# Mutating an antibody Fv against an OB domain-containing protein

The target is an OB domain-containing protein from Eubacteriales.

Target sequence: MGKKGTEGESSNDKSSPKTETVSNEQAVETEVPTEAQIEYTAYTTDEMIDDLEANAMNATDKYKGKYIQVTGKLSNIDAQGSYISLSKEANDFTLLSVQCFIKTDEQKEAIKTMNKGDTITLKGKCTDVGEILGYTLNIDSIG

Starting heavy and light chains, each numbered sequentially: VH: QVQLVQSGAEVKKPGASVKVSCKASGYNFAGYFMHWVRQAPGQGLEWMGYIYPGYGFAKYNEKFRGKATMTSDTSASTAYMELSSLRSDDTAVYYCARQRPFATHLDYWGQGTTVTVSS VL: DIVMTQSPSTLSASVGDRVTITCKASQDIDDFLAWYQQKPGKAPKLLISDADTLQSGVPSRFSGSGSGTEFTLTISSLQPDDFATYFCQQRYYDLKTFGQGTKLEIK

All structures and binding outcomes here are computed predictions, and none comes from an experiment.

Round 1. The light chain changes from D to L at position 30 and Y to R at position 93. The calculation strongly disfavors the pair relative to the starting design and cannot place the variant reliably. Light D30, in CDR-L1, only grazes target G65, whereas light Y93, in CDR-L3, lies against target M57, T60 and D61 and hydrogen-bonds to D61. Losing the tyrosine is the likelier cause, though neither mutation is tested alone.

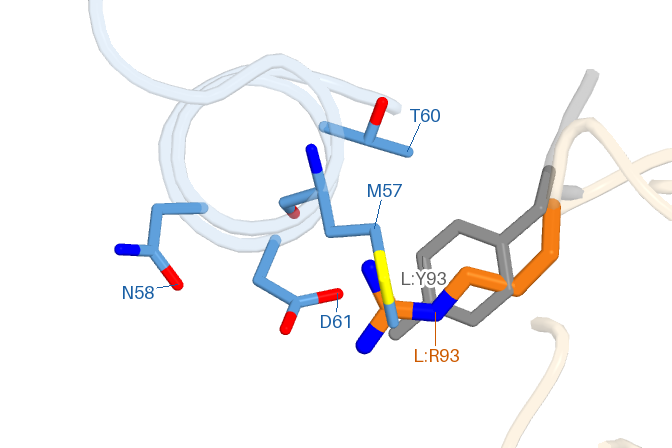
Y to R at light position 93, overlaid on the earlier pose, with the old side chain gray, the new one orange and target M57, T60 and D61 blue. The close-ups each come from a single predicted structure, whose polar contacts are dashed; some don't hold up in repeat predictions, and the text doesn't count them.

Round 2. Heavy F to A at position 57 and F to P at position 102 accompany light K to R at position 96. The set is computed to be favorable and becomes the running best. In CDR-H2, heavy A57 keeps target I132 but gives up L95. In CDR-H3, heavy residue 102 trades target Q99 and L133 for the strand residues F101 and T136. Light residue 96 makes no lasting contact in either form. Elsewhere, heavy P101 reaches target L133, and light R91 forms a salt bridge with target D128 while nearing the positive K64. Proline may shape the loop helpfully, but its contribution is not isolated.

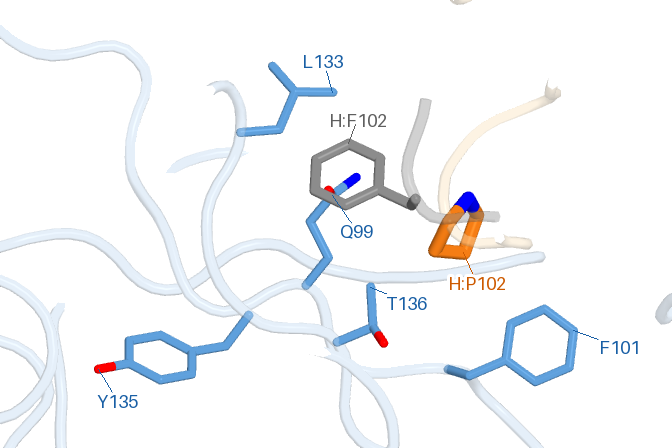
F to P at heavy position 102, with target Q99, F101, L133 and T136.

Round 3. Light F to K at position 32 and R to S at position 91 are strongly disfavored, leaving no dependable binding orientation. In the running best, light F32 rests on target K64 and T127, while light R91 bonds to target K64, T127 and D128. A lysine would replace an aromatic surface with positive charge beside target K64, which may explain part of the loss.

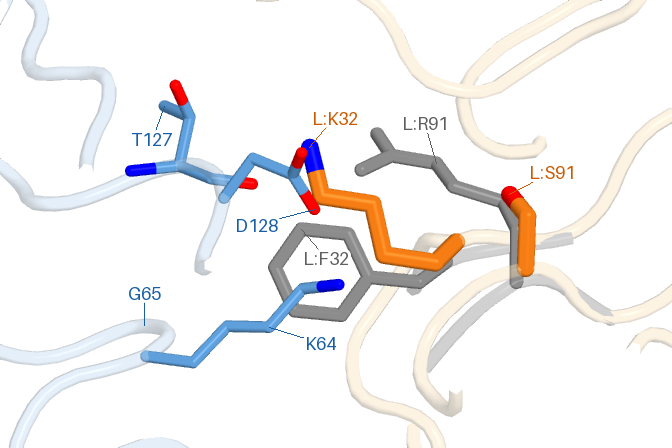
F to K at light position 32 and R to S at 91, overlaid on the earlier pose near target K64, T127 and D128.

Round 4. The heavy chain takes F to L at position 33, A to Y at position 57 and T to H at position 104. The result is computed to be unfavorable. Heavy Y57 reaches target L95, and heavy H104 adds hydrogen bonds to target D128 and T136. However, heavy residue 33, in CDR-H1, loses target I132 and nearly loses L133, and the binder shifts, parting heavy P102 from target T136. The new bonds apparently do not repay the lost packing.

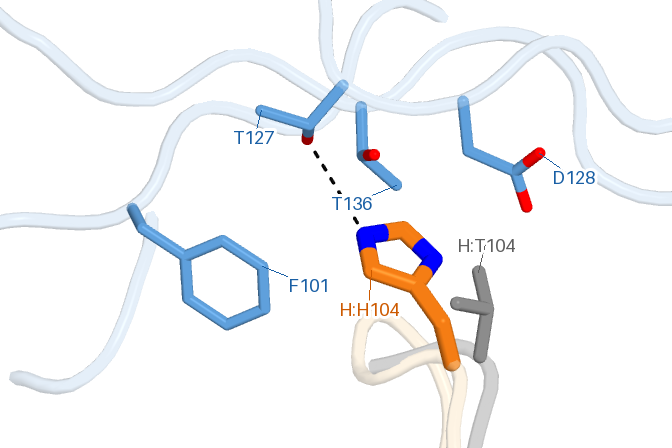
T to H at heavy position 104 near target D128 and T136, with the old binder overlaid on the new pose.

Round 5. Heavy P to N at position 102 and T to K at position 104 join light R to S at position 91. The calculation disfavors this combination. Heavy N102 keeps target F101 but loses T136, and heavy K104 touches target D128 as the threonine does. Light S91 retains the backbone hydrogen bond to target K64 but lacks the bonds to T127 and D128. The binder also moves, so no single loss can be blamed.

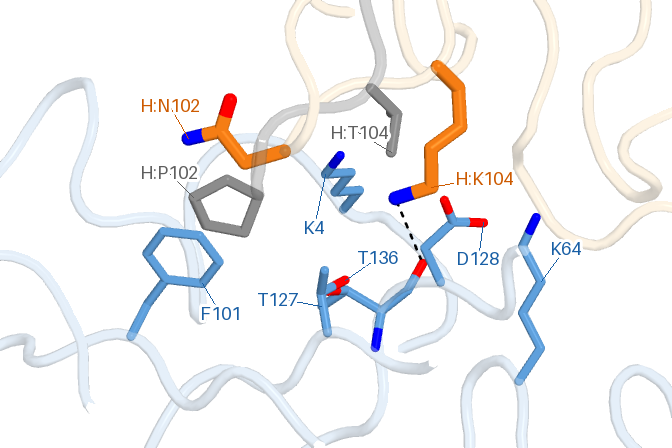
P to N at heavy position 102 and T to K at 104, with target F101, D128 and T136.

Round 6. Heavy R to T at position 100 and light Y to V at position 93 are computed to be unfavorable. Heavy R100 has only a glancing contact with target Q80 to lose. Light V93, short and without a hydroxyl, gives up the helical patch of target M57, T60 and D61 and merely brushes K64. The salt bridge from light R91 to target D128 also disappears. The missing tyrosine probably matters more than heavy R100.

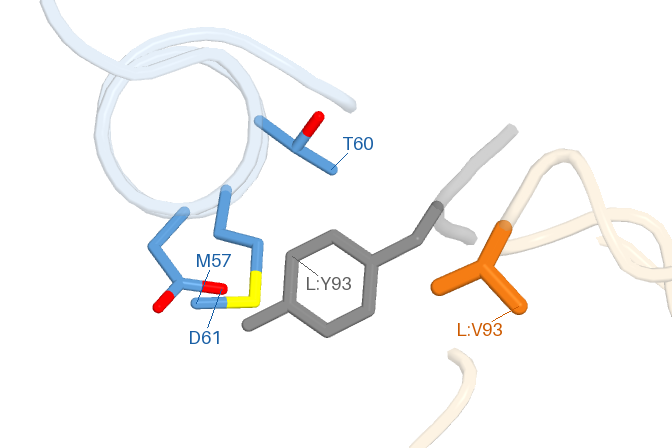
Y to V at light position 93, with target M57, T60 and D61.

Round 7. Heavy Y to P at position 55 and P to V at position 102 come with light Y to F at position 92. Together they are strongly disfavored. The binder shifts, heavy residue 55 leaves target L95, and heavy V102 keeps target F101 without T136. Light F92 preserves the contacts with target T60 and K64 but has no hydroxyl to bond with D61. Each loss may contribute.

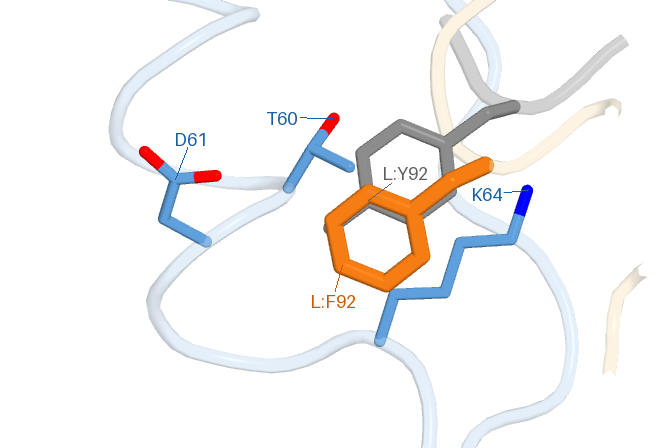
Y to F at light position 92, with target T60, D61 and K64.

Round 8. The heavy chain changes from Y to R at position 52 and A to L at position 57. The calculation favors the pair, and both enter the running best. Heavy R52 keeps target L133 but releases I132, which heavy L57 meets with a larger nonpolar side chain than alanine. As the binder resettles, heavy Y55 gains target L133, heavy P101 moves from target L133 to F101, and heavy P102 exchanges target T136 for a backbone hydrogen bond to T127. The benefit may come from this overall fit.

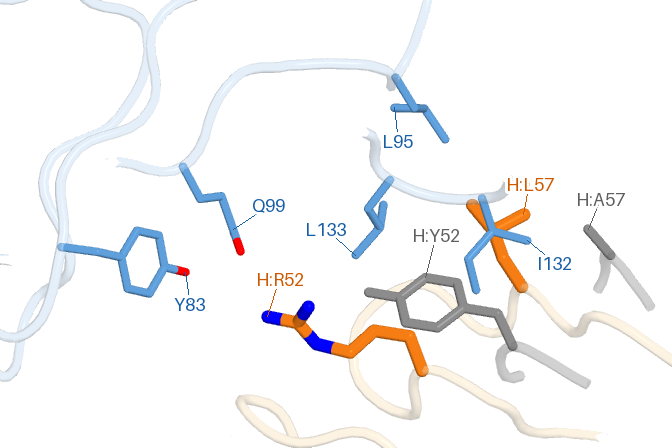
Y to R at heavy position 52 and A to L at 57, with target L95, I132 and L133.

Round 9. Heavy K to N at position 59, heavy P to I at position 102 and light Y to H at position 92 are computed to be highly unfavorable. No reliable complex emerges. Neutral asparagine cannot reproduce the salt bridge from heavy K59 to target E131, isoleucine removes the proline's constraint beside target F101, and histidine may be too short to reach target D61. Any of these could be responsible.

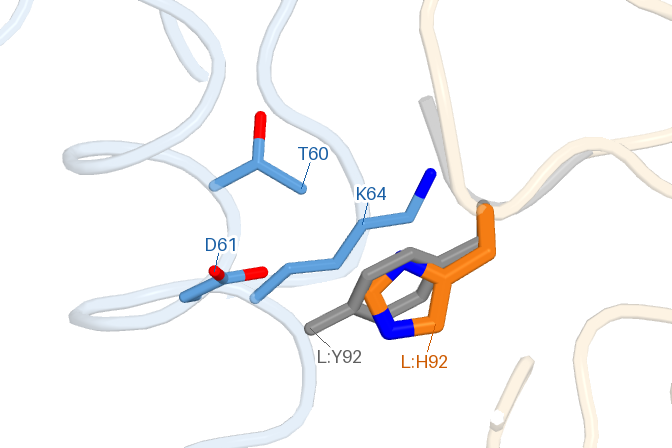
Y to H at light position 92, overlaid on the earlier pose near target T60, D61 and K64.

Round 10. The light chain takes Y to S at position 92 and Y to V at position 93. This variant is heavily disfavored by the calculation, and its placement is uncertain. In the running best, these tyrosines together cover target M57, T60 and K64, and each hydrogen-bonds to D61. Small side chains presumably supply neither the surface nor the reach that this patch requires.

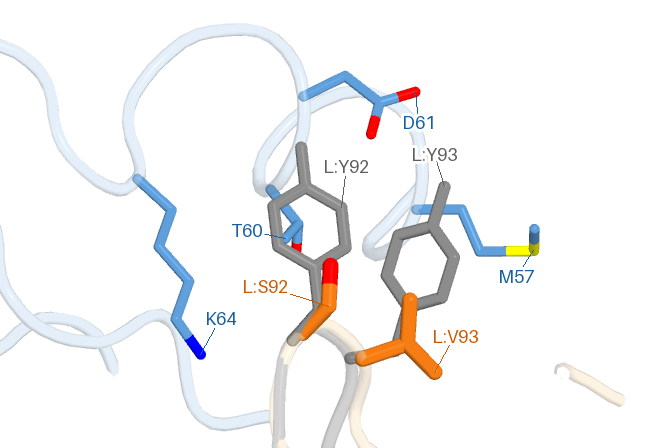
Y to S at light position 92 and Y to V at 93, overlaid on the earlier pose near target M57, T60, D61 and K64.

Round 11. With heavy R to S at position 52 and light Y to R at position 92, the computed outcome is very unfavorable. The new contacts cannot be assigned with confidence. Serine is probably too short to lie against target L133, while arginine would replace the ring beside target K64 with a like charge.

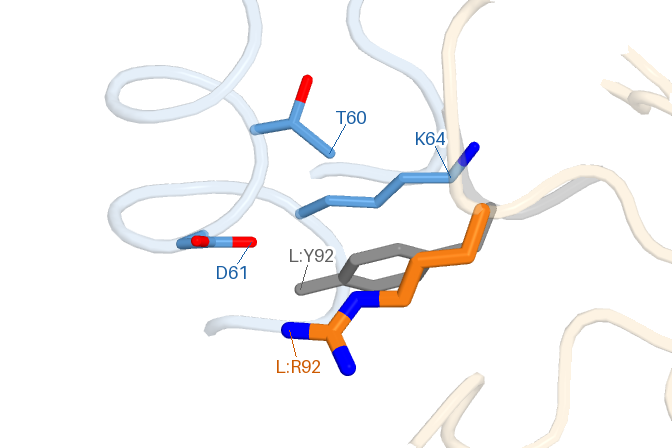
Y to R at light position 92, overlaid on the earlier pose near target T60, D61 and K64.

Round 12. A single heavy mutation, Y to L at position 50, is strongly disfavored by the calculation. Heavy Y50, in CDR-H2, sits against the target loop residue I132, and with leucine the binder has no convincing placement. Leucine is ordinarily a reasonable partner for isoleucine, so nonpolar character alone seems insufficient here.

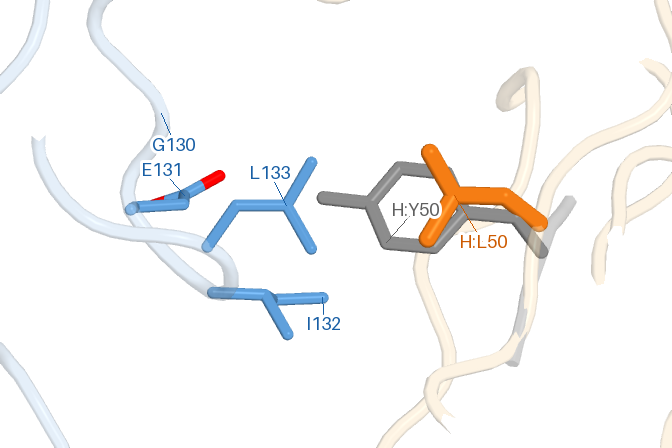
Y to L at heavy position 50, with target E131, I132 and L133.

Round 13. Heavy Y to V at position 50 is computed to be highly unfavorable. Valine is smaller than leucine, branches closer to the backbone and likewise yields no trustworthy complex. Taken together, the two substitutions suggest that the site beside target I132 needs the tyrosine's length, flat ring or hydroxyl, without showing which.

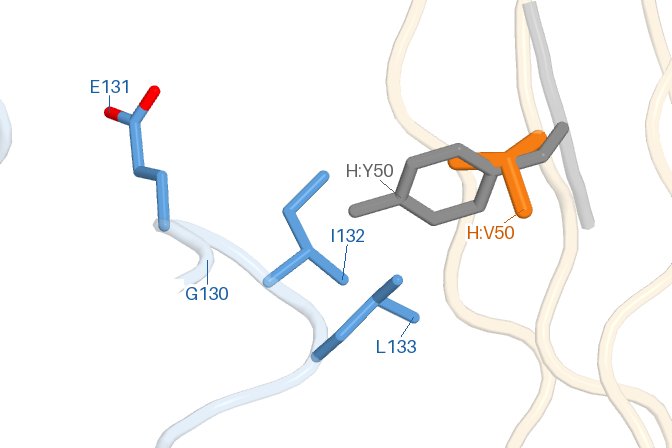
Y to V at heavy position 50, with target E131, I132 and L133.

Round 14. Heavy P to Y at position 101 and P to M at position 102 accompany light R to L at position 91. The calculation strongly disfavors the set and leaves its orientation unresolved. In the running best, both prolines lean on target F101, and light R91 pairs with target D128. Larger, more flexible residues may disturb CDR-H3, although the light mutation could also contribute.

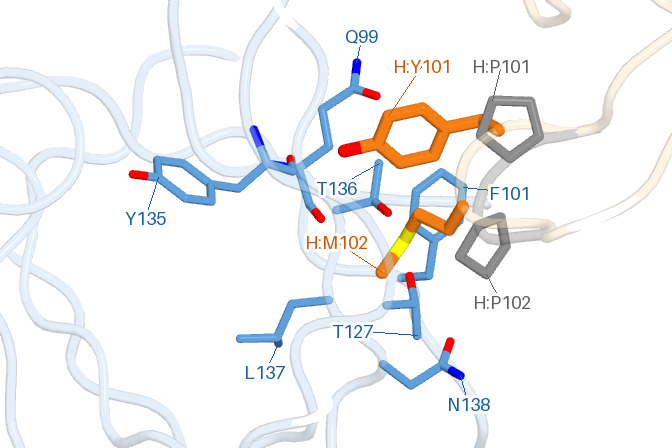
P to Y at heavy position 101 and P to M at 102, overlaid on the earlier pose near target F101, T127 and T136.

Round 15. Light R to D at position 91 is favored by the calculation and joins the running best. Aspartate keeps the backbone hydrogen bond to target K64 and removes a positive charge near that lysine. The salt bridge to target D128 goes, but heavy Q99 now hydrogen-bonds to that residue. Light Y93 loses packing against target D61 while keeping its hydrogen bond. Relief of repulsion may explain the gain; serine and leucine also remove the charge, but other mutations obscure their effects.

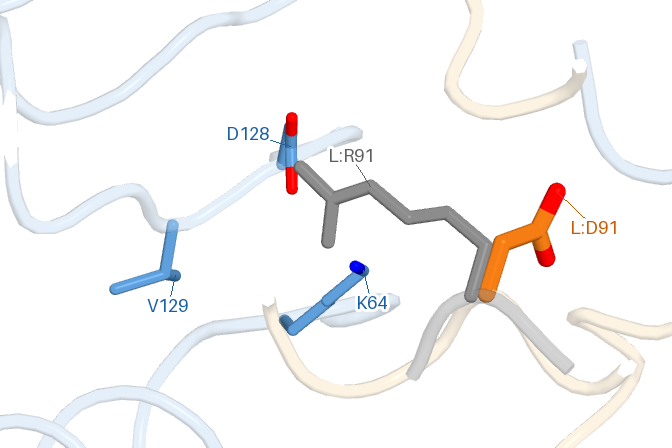
R to D at light position 91, with target K64 and D128.

Round 16. The heavy chain receives A to L at position 58, P to F at position 101 and P to H at position 102. These are computed to be very unfavorable, with no reliable fit to the target. Heavy A58 only skims target I132, whereas the prolines meet target F101 and heavy P102 makes a backbone bond to target T127. As in round 14, an altered loop shape is plausible but unproven.

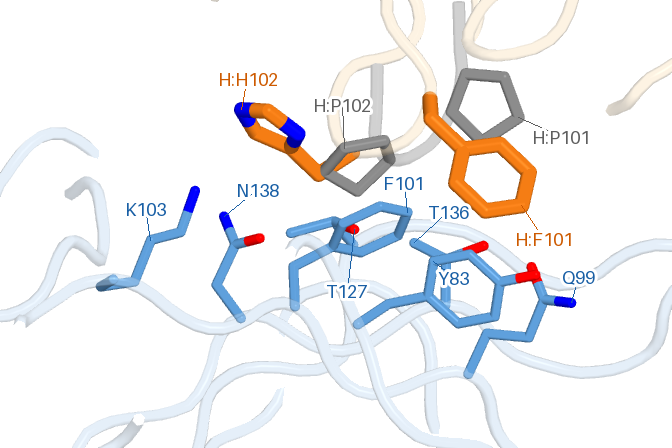
P to F at heavy position 101 and P to H at 102, with target F101, T127 and T136.

Round 17. Heavy L to F at position 57 and light Y to Q at position 92 are strongly disfavored, and the complex is poorly defined. Phenylalanine at heavy position 57 contacts target L95 and I132 in the starting design, although it may fit less well now. Glutamine can form hydrogen bonds but offers no ring to target T60 and K64, making it the likelier cause.

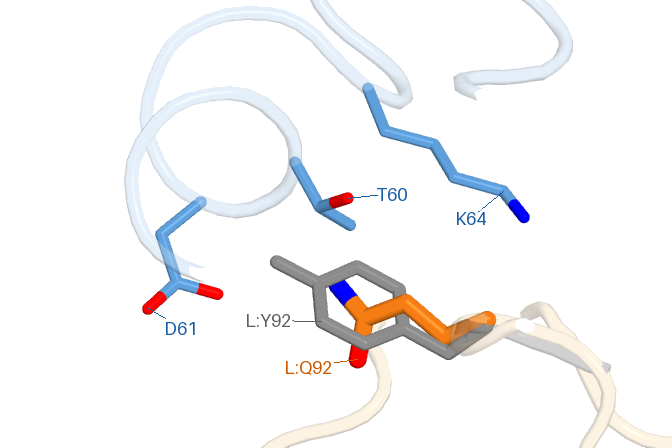
Y to Q at light position 92, overlaid on the earlier pose near target T60, D61 and K64.

The best design overall is that of round 15, which has a confidently predicted interface and is computed to be far more favorable than the start. It differs from the start by heavy R52, L57 and P102 and light D91 and R96.

Final sequences: VH: QVQLVQSGAEVKKPGASVKVSCKASGYNFAGYFMHWVRQAPGQGLEWMGYIRPGYGLAKYNEKFRGKATMTSDTSASTAYMELSSLRSDDTAVYYCARQRPPATHLDYWGQGTTVTVSS VL: DIVMTQSPSTLSASVGDRVTITCKASQDIDDFLAWYQQKPGKAPKLLISDADTLQSGVPSRFSGSGSGTEFTLTISSLQPDDFATYFCQQDYYDLRTFGQGTKLEIK

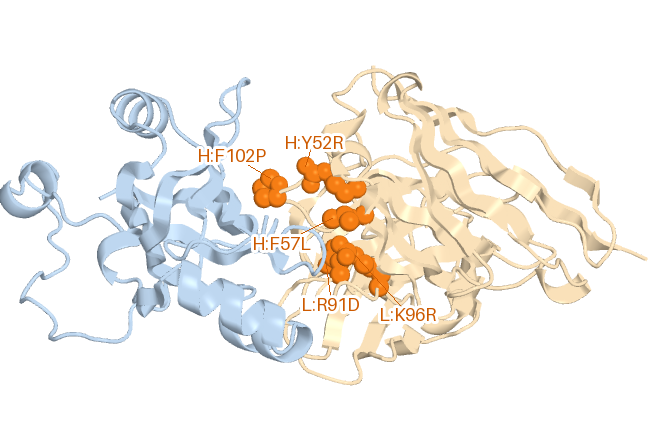
The whole final complex, with the target pale blue, the binder pale orange and side chains that differ from the start as orange spheres.

At the target loop bearing I132 and L133, the predictions favor substantial packing from CDR-H2. Heavy Y50 has the clearest support, since replacing it alone with leucine or valine is very costly. Heavy L57 joins it against target I132, heavy R52 and Y55 cover target L133, and heavy K59 supplies a positive partner for target E131. Against the target strands at F101 and T127, the favored designs keep compact prolines at heavy positions 101 and 102, with heavy Q99 and T104 meeting target D128 in the final complex.

Around target M57, T60, D61 and K64, the predictions favor tyrosines at light positions 92 and 93, combining aromatic surface with hydrogen bonds to target D61. Light F32 adds packing against target K64, and aspartate is preferred to arginine at light position 91 even at the price of a salt bridge.

The predictions argue against smaller aliphatic residues at heavy position 50, added positive charge near target K64, bulky replacements for the CDR-H3 prolines and loss of either CDR-L3 tyrosine. Only heavy position 50 and light position 91 are tested singly, so the other preferences are inferred from combined mutations and modelled contacts.